Scientist: The target is a TetR family transcriptional regulator from Nocardia.

Target sequence: MTGTETLSTELTAAERRAALRRLVVIFGLMNKMIELSAAGAPRQLAEHAAAARDLVGELVTDIARLP

Starting antibody Fv, numbered sequentially along each chain: VH: QVQLQQSGTELMRPGASVKISCKAFGYTFTKYPINWMKQRPGQGLDWIGYIYPKVGFATNNRKFKGKATLTVDRSSSTAYMELSSLTSEDSAVYYCAREANYDFIFEYWGQGTLVTVSA VL: DIVLTQSPTYLAVSLGQRATISCRASESVYFDGEDHLHWYQQKPGQPPKLLIYRASNLQSGIPARFSGSGSRTDFTLTINPVETDDVATYYCQQSNPISSTFGSGTKLEIK

Predicted structure:
């Protein structure tokens, strides 16, 4: 994308707000993963890691406007 | 279209626990957070917390930590709230609500579940 | 936490007149070009119904006689003209990315 393309390719304020909310959830999942690692709970750790990865993937897709 | 259907009235005794449900229809359940609100008779609304069904991540208002536990069953598109160690202060109508788009704007509400705690 | 104080607590208005309901936030609710203050109507035995989102945006299906204004800490819901269907309690609500709070409520009655 060049700097000369229309504003229609930029995130709206509503889209930025929704993205920020998902980043808050991802951060919460990561903090929980740290706790689960310290507690020696590998199955729960793996579940949280997969959830965080999936949510990051959706966020990237939405921000980059990928199909 | 989008609809949230809550479980029915609960008559409870002090010290018990109750689990109320919120079944979602008309949208992809895992896409949006479900929030819970408390309303005592004749009073305003208290935000309890939310759960994001895709990942099962939940967080509560500090006021309800240890009181309310939020869970989901993705296979049945149902959110749950469990209230523990019930007292008369827990007597209220409880609502679930779906956010419009990750923004705490509550566009869709369940019909409410009355919980009454009496000795 | 952000406290939302509504005034008046009770409001009696004649049919066809203007009703004005205030919501004051203990801290600014402005972020990234938007005021994150929303308005709900609640009738007895019913859940709240969204009227206005982000201070001034009218929700789909809500009559144009409802409007919202204000910014930062001071917000107003206006109903003009008031109709019998508007007898209800009105709540403001603020949100940030991690939490939300509701106002104390304003009960509207017809004189």
């Amino acid at each position: 994308m060049t700097g000369t393309e229309t504003l229609s390719t930029e995130l709206t304020a509503a889209e930025r707000r929704a993205a920020l909310r998902r980043l808050v959830v991802i951060f919460g999942l990561m903090n929980k993963m740290i706790e689960l690692s310290a507690a020696g709970a590998p199955r729960q750790l793996a579940e949280h890691a997969a959830a965080a990865r999936d949510l990051v993937g959706e966020l990237v897709t939405d921000i980059a406007r990928l199909p | 279209q989008v609809q949230l259907q809550q479980s029915g009235t609960e008559l409870m005794r002090p010290g018990a626990s109750v689990k109320i449900s919120c079944k979602a229809f008309g949208y992809t359940f895992t896409k949006y957070p479900i929030n819970w609100m408390k309303q005592r008779p004749g009073q305003g609304l208290d935000w309890i917390g939310y759960i994001y069904p895709k990942v099962g991540f939940a967080t509560n208002n500090r006021k309800f930590k240890g009181k309310a536990t939020l869970t989901v069953d993705r296979s049945s598109s149902t959110a749950y709230m469990e209230l523990s160690s019930l007292t008369s202060e827990d007597s209220a109508v409880y609502y679930c609500a779906r956010e419009a788009n990750y923004d705490f704007i509550f566009e869709y509400w369940g019909q409410g579940t009355l919980v009454t705690v009496s000795a | 936490d952000i406290v939302l104080t509504q005034s008046p607590t009770y409001l009696a208005v004649s049919l066809g007149q203007r009703a004005t309901i205030s919501c004051r936030a203990s801290e600014s609710v402005y972020f990234d070009g938007e005021d994150h203050l929303h308005w709900y109507q609640q009738k007895p035995g019913q859940p709240p119904k969204l009227l206005i989102y982000r201070a001034s945006n009218l929700q789909s299906g809500i009559p144009a006689r409802f409007s919202g204004s204000g910014s930062r800490t001071d917000f107003t819901l206006t109903i003009n003209p008031v109709e019998t269907d508007d007898v209800a309690t009105y709540y403001c609500q603020q949100s940030n990315p991690i939490s939300s709070t509701f106002g104390s409520g304003t009960k509207l009655e017809i004189k």

All structures and binding effects here are computed predictions, not measurements.

Tell me whether binding is affected by tryptophan in place of both L:Phe31 and L:Glu34, with tyrosine in place of L:Pro97, in the binder's light chain.

Colleague: It seems to be: predicted binding weakens greatly. In the starting design, L:Phe31 in CDR-L1 rests against the target's Leu20, L:Glu34 grazes its Ala13, and L:Pro97 in CDR-L3 meets its Arg17 and Leu20. The variant cannot be placed reliably, so crowding by the larger rings is only a guess. The starting design remains the parent.

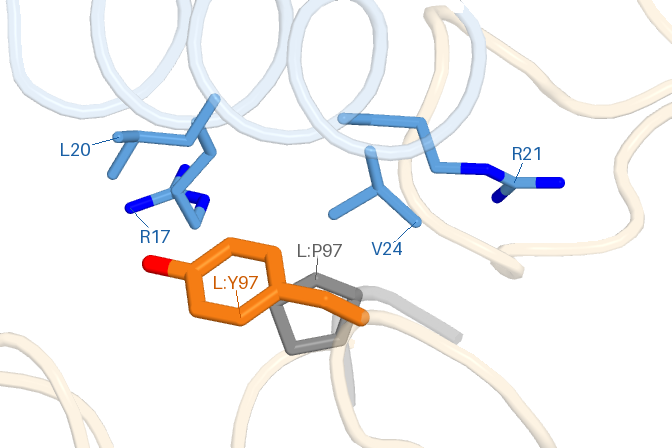
Tyrosine (orange) in place of L:Pro97 (gray), with target Arg17, Leu20, Arg21 and Val24 in blue. Only one of the repeated predictions is pictured each time, with dashes for its possible hydrogen bonds; some don't hold up in repeat predictions, and the text doesn't count them.

Scientist: Label this heavy-chain variant as gain, loss or neutral: arginine in place of both H:Tyr52 and H:Tyr102, and leucine in place of H:Phe104.

Colleague: A large predicted loss. On the target, whose residues I leave unprefixed, H:Tyr52 of CDR-H2 covers Val25 and Leu55. In CDR-H3, H:Tyr102 lies against Ala18, Arg21 and Arg22, and H:Phe104 against Arg21. No dependable pose emerges for the variant, but trading away aromatic rings and adding positive charge near target arginines both plausibly hurt.

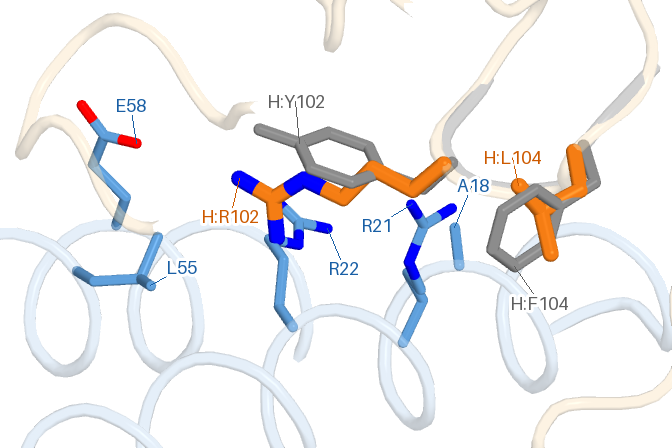
Arginine in place of H:Tyr102 and leucine in place of H:Phe104, overlaid on the parent's pose, with target Ala18, Arg21 and Arg22.

Scientist: State how the interaction changes with leucine in place of H:Tyr52, glycine in place of L:Ser95 and alanine in place of L:Pro97.

Colleague: The predicted interaction is diminished. In the parent, L:Ser95 makes a backbone hydrogen bond to Arg17, while the other two supply packing. Smaller side chains may cover less of the target, and glycine may loosen CDR-L3, but the new pose is too uncertain to tell.

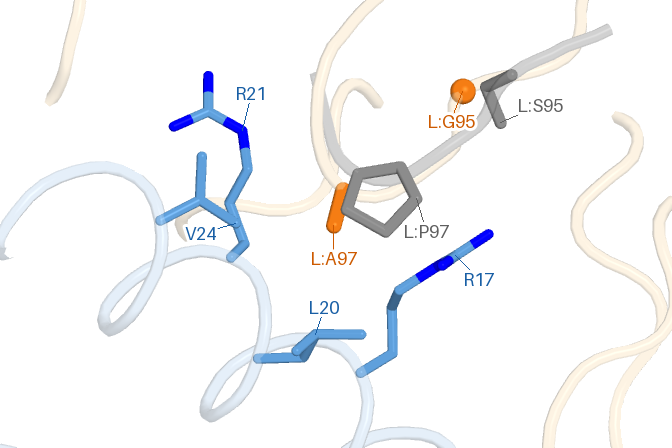
Alanine in place of L:Pro97 and glycine in place of L:Ser95, with target Arg17, Leu20, Arg21 and Val24.

Scientist: Does binding get worse or better with tryptophan in place of H:Tyr102, glutamine in place of L:His36 and leucine in place of L:Pro97?

Colleague: Better, the prediction says, and this becomes the parent. H:Trp102 keeps the tyrosine's contacts and also reaches Val25 and Leu55. L:Gln36, in CDR-L1, lies against Arg17 as histidine does and adds a hydrogen bond to it. L:Leu97 extends beyond Arg17 and Leu20 to Arg21 and Val24. Nearby, L:Asn96 gains a backbone hydrogen bond to Arg17, and H:Tyr50 shifts from Arg21 to Val25. Broader hydrophobic coverage probably helps, though no single substitution can be credited.

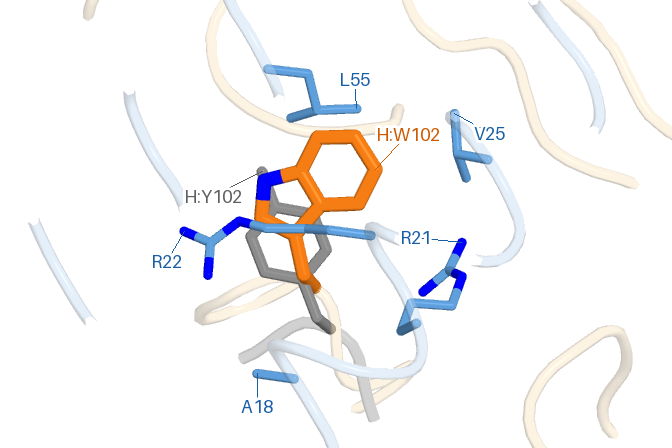
Tryptophan in place of H:Tyr102, with target Ala18, Arg21, Arg22, Val25 and Leu55.

Scientist: What is the consequence of aspartate in place of H:Glu107, leucine in place of L:Asn96 and glutamine in place of L:Leu97?

Colleague: Modelled binding becomes much weaker. Neither acid at H:107 in CDR-H3 holds a lasting contact, and the backbone bond at L:96 survives. L:Gln97, however, only brushes Arg17, giving up leucine's packing along the helix, and L:Phe31 loses Leu20. A polar amide at this hydrophobic patch is the likeliest cause.

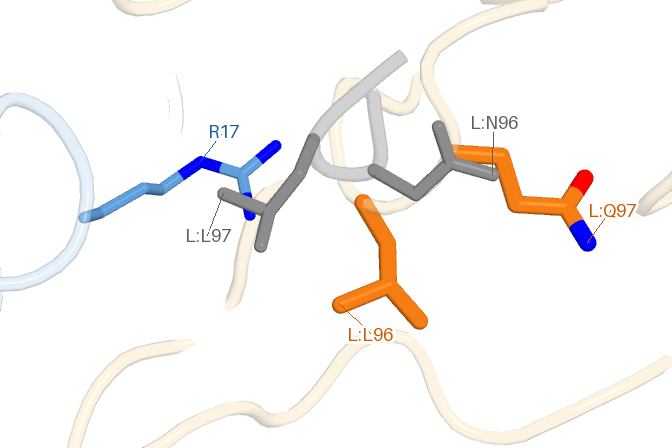
Glutamine in place of L:Leu97 and leucine in place of L:Asn96, with target Arg17 and the parent overlaid on the new pose.

Scientist: Give a verdict on leucine in place of H:Asn101: tighter, looser or the same?

Colleague: Looser, as computed. Either residue at this CDR-H3 position merely skims Ala18. Its neighbour H:Trp102 gains a backbone hydrogen bond to Arg21 but loses Leu55, and L:Leu97 loses Val24, so the cost may come indirectly, through disturbed packing.

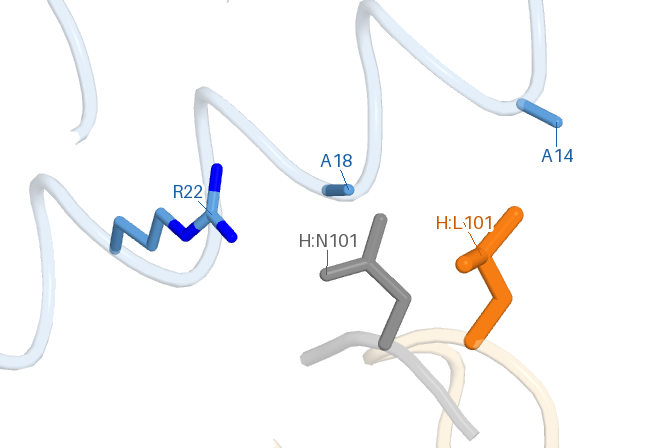
Leucine in place of H:Asn101, with target Ala14, Ala18 and Arg22.

Scientist: Tell me whether glycine in place of H:Lys54 affects binding.

Colleague: It seems to: predicted binding improves, and the glycine is carried forward. In the parent, this CDR-H2 lysine lies against the target's Asp54 and forms a salt bridge with it. Glycine only grazes Ala51, while H:Tyr50 regains Arg21. The contacts don't readily explain the gain; perhaps removing a long side chain lets the loop settle better.

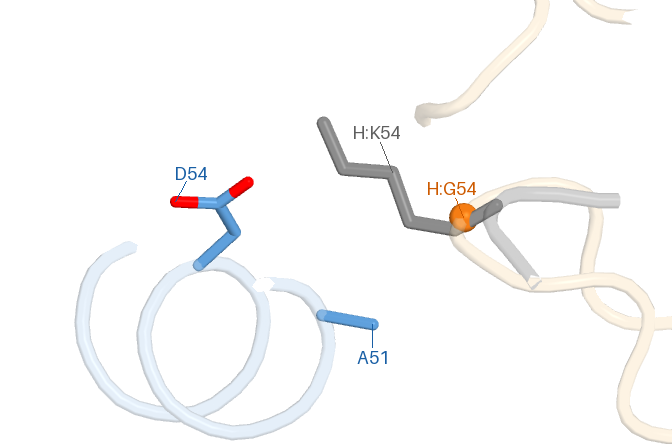
Glycine in place of H:Lys54, with target Ala51 and Asp54.

Scientist: Label serine in place of H:Gly54 as gain, loss or neutral.

Colleague: About neutral in the prediction, so the parent keeps glycine. Serine makes the same faint contact with Ala51, suggesting that a small residue suffices without glycine's special flexibility.

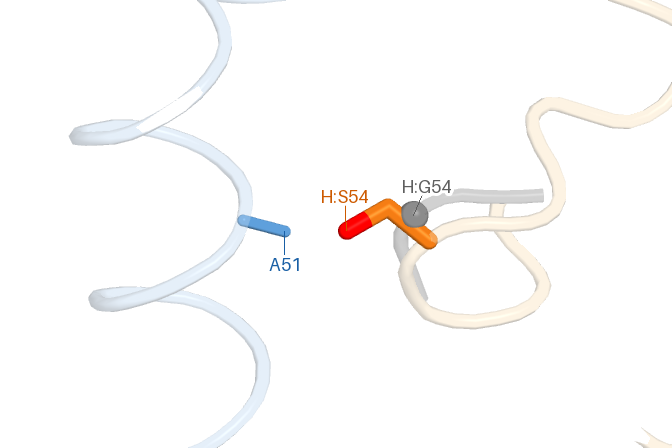
Serine in place of H:Gly54, with target Ala51.

Scientist: State how the interaction responds to serine in place of H:Val55, tryptophan in place of L:Phe31 and glutamine in place of L:Ser95.

Colleague: It is predicted to be sharply diminished. H:Val55 in CDR-H2 nestles against Glu47, His48 and Ala51, whereas serine meets Leu29 instead. L:Trp31 keeps Arg17 but loses Leu20. The hydrogen bonds to Arg17 from L:95, L:Asn96 and L:Gln36 all vanish. L:Asp32 and L:Glu34 gain salt bridges to Arg17, which apparently cannot offset the lost packing and hydrogen bonds.

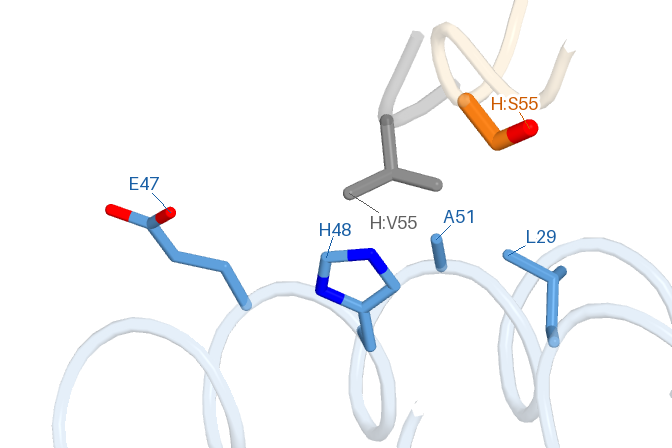
Serine in place of H:Val55, with target Leu29, Glu47, His48 and Ala51.

Scientist: Is binding worse or better with phenylalanine in place of H:Pro33, serine in place of H:Tyr50 and leucine in place of H:Phe104?

Colleague: Much worse, by the prediction. H:Phe33 in CDR-H1 presses on Arg21, which proline hardly reaches, and H:Leu104 still meets that arginine. But H:Ser50 in CDR-H2 only brushes Arg21, where tyrosine covers both it and Val25. H:Tyr52 also loses Val25, and H:Val55 loses Glu47 and His48. Despite new hydrogen bonds elsewhere, the missing ring at H:50 looks costly, though its effect is not isolated.

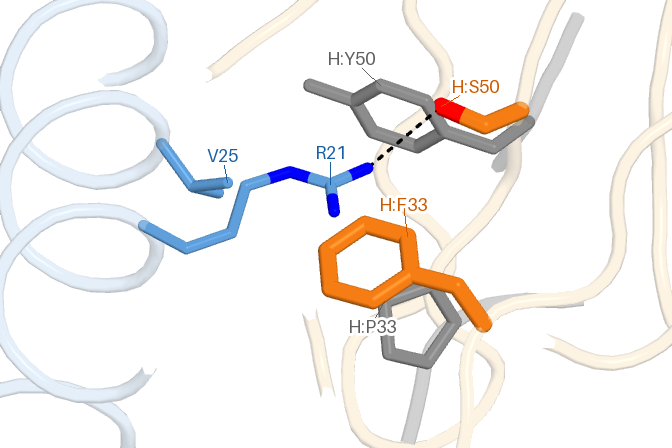
Serine in place of H:Tyr50 and phenylalanine in place of H:Pro33, with target Arg21 and Val25.

Scientist: What follows from leucine in place of H:Pro33, lysine in place of H:Asn101 and glutamine in place of L:Leu97?

Colleague: Binding is expected to become weaker. Both heavy-chain positions make only marginal contact, before and after. L:Gln97 just skims Arg17 and Arg21, abandoning Leu20 and Val24, and H:Trp102 loses Ala18. This again suggests that L:97 needs a hydrophobic side chain.

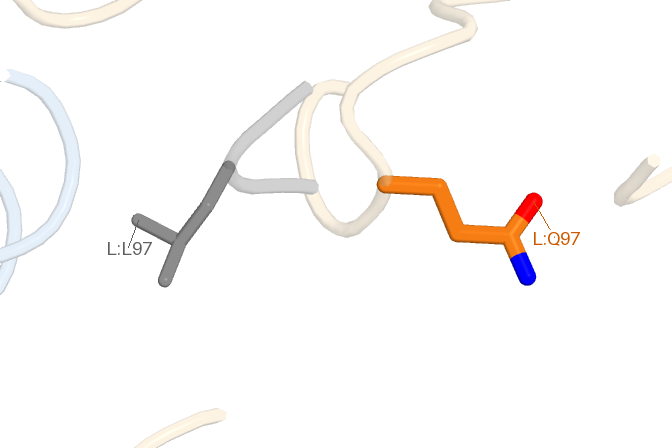
Glutamine in place of L:Leu97, with the parent overlaid on the new pose.

Scientist: Give a verdict on leucine in place of H:Pro33, serine in place of H:Gly54 and glutamate in place of H:Phe104.

Colleague: Tighter, as modelled, and all three pass into the parent. Like phenylalanine, H:Glu104 lies against Arg21, but it also forms salt bridges with Arg17 and Arg21. H:Leu33 and H:Ser54 remain peripheral. Elsewhere, H:Lys31 pairs with Glu58, H:Phe57 trades Val25 for Lys32, and L:Leu97 gains a backbone hydrogen bond to Arg21 as L:Asn96 loses its own to Arg17. Since serine alone is about neutral, an acid between two arginines is an attractive explanation, though H:Leu33 may contribute.

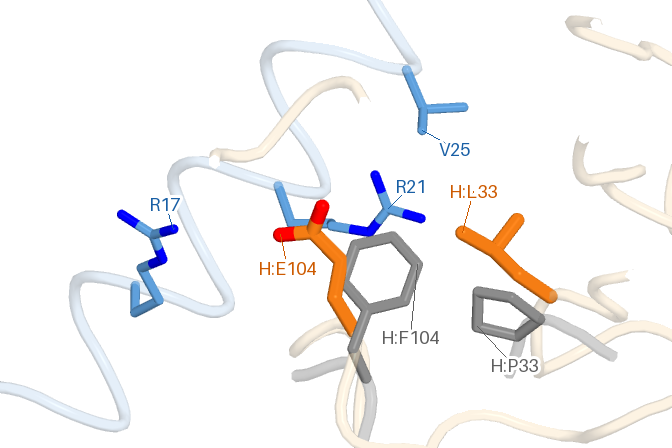
Glutamate in place of H:Phe104 and leucine in place of H:Pro33, with target Arg17, Arg21 and Val25.

Scientist: Tell me whether methionine in place of H:Trp102 affects binding.

Colleague: It seems to: computed binding weakens greatly. Methionine retains Ala18, Arg21 and Arg22 but misses Val25 and Leu55, and the salt bridge from H:Lys31 to Glu58 disappears. This lone substitution suggests that hydrophobicity is not enough: the broad, rigid indole spans a surface that a slender chain cannot.

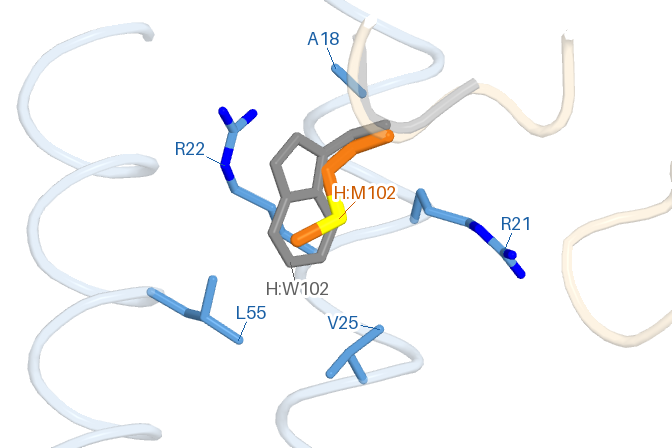
Methionine in place of H:Trp102, with target Ala18, Arg21, Arg22, Val25 and Leu55.

Scientist: Gain, loss or neutral for isoleucine in place of H:Tyr50, alanine in place of H:Phe57 and leucine in place of L:Arg54?

Colleague: A large loss is predicted. H:Ile50 loses Val25 and scarcely reaches Arg21. H:Phe57 in CDR-H2 lies across Gly28, Leu29 and Lys32, where the target's glycine leaves room for a ring; alanine only grazes Leu29 and His48. L:54 in CDR-L2 gives up just a faint contact with Ala14, so the missing aromatics probably matter most.

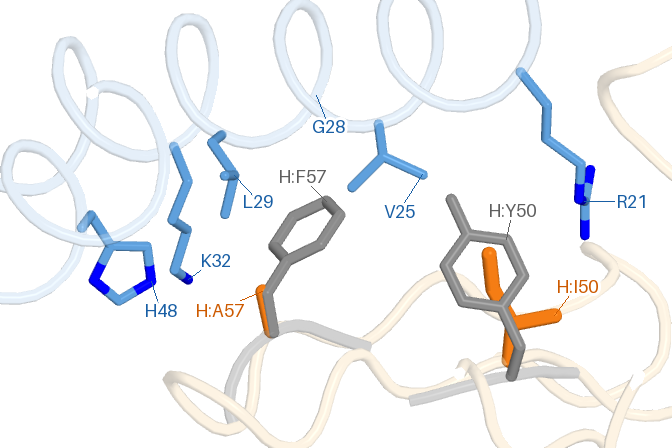
Alanine in place of H:Phe57 and isoleucine in place of H:Tyr50, with target Arg21, Val25, Gly28, Leu29 and Lys32.

Scientist: State the effect of glutamine in place of H:Tyr50, leucine in place of H:Tyr52 and glycine in place of H:Phe57.

Colleague: The modelled interaction is greatly diminished. H:Gln50 exchanges packing on Arg21 and Val25 for a hydrogen bond to Arg21. H:Leu52 keeps Leu29 but loses Leu55, and H:Gly57 has no stable contact. The new hydrogen bond seems a poor substitute for so much aromatic surface.

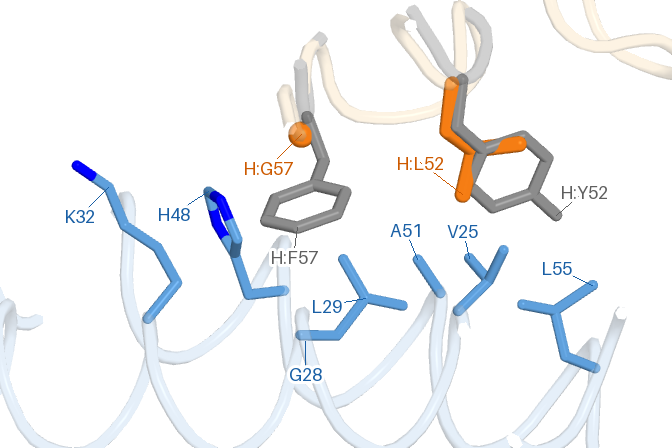
Leucine in place of H:Tyr52 and glycine in place of H:Phe57, with target Gly28, Leu29, Lys32 and Leu55.

Scientist: Which design comes out best overall?

Colleague: The current parent, with H:Leu33, H:Ser54, H:Trp102, H:Glu104, L:Gln36 and L:Leu97. It is predicted to bind far better than the starting design, through a confidently modelled interface.

Its sequence is: VH: QVQLQQSGTELMRPGASVKISCKAFGYTFTKYLINWMKQRPGQGLDWIGYIYPSVGFATNNRKFKGKATLTVDRSSSTAYMELSSLTSEDSAVYYCAREANWDEIFEYWGQGTLVTVSA VL: DIVLTQSPTYLAVSLGQRATISCRASESVYFDGEDQLHWYQQKPGQPPKLLIYRASNLQSGIPARFSGSGSRTDFTLTINPVETDDVATYYCQQSNLISSTFGSGTKLEIK

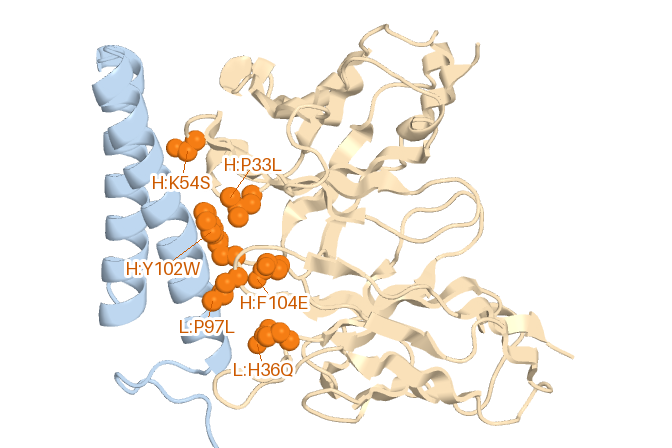
The final complex, with the target pale blue, the binder pale orange and side chains that differ from the start as orange spheres.

Scientist: What does this target want from a binder?

Colleague: The predictions favor acids facing its helical arginines: H:Glu104 between Arg17 and Arg21, H:Glu99 at Arg21 and L:Asp32 at Arg16, supported by the backbone hydrogen bond from L:Ser95 to Arg17. Around these, they favor broad hydrophobic packing: tryptophan at H:102 reaching Val25 and Leu55, aromatic rings at H:50, H:52 and H:57, valine at H:55, and L:Leu97 and L:Phe31 against Leu20. H:54 does better with glycine or serine than with lysine.

They disfavor methionine at H:102 and leucine at H:101. With less certainty, because those substitutions come in combinations, they also argue against stripping the CDR-H2 aromatics, putting glutamine at L:97, enlarging L:31 or adding positive charge beside the target's arginines.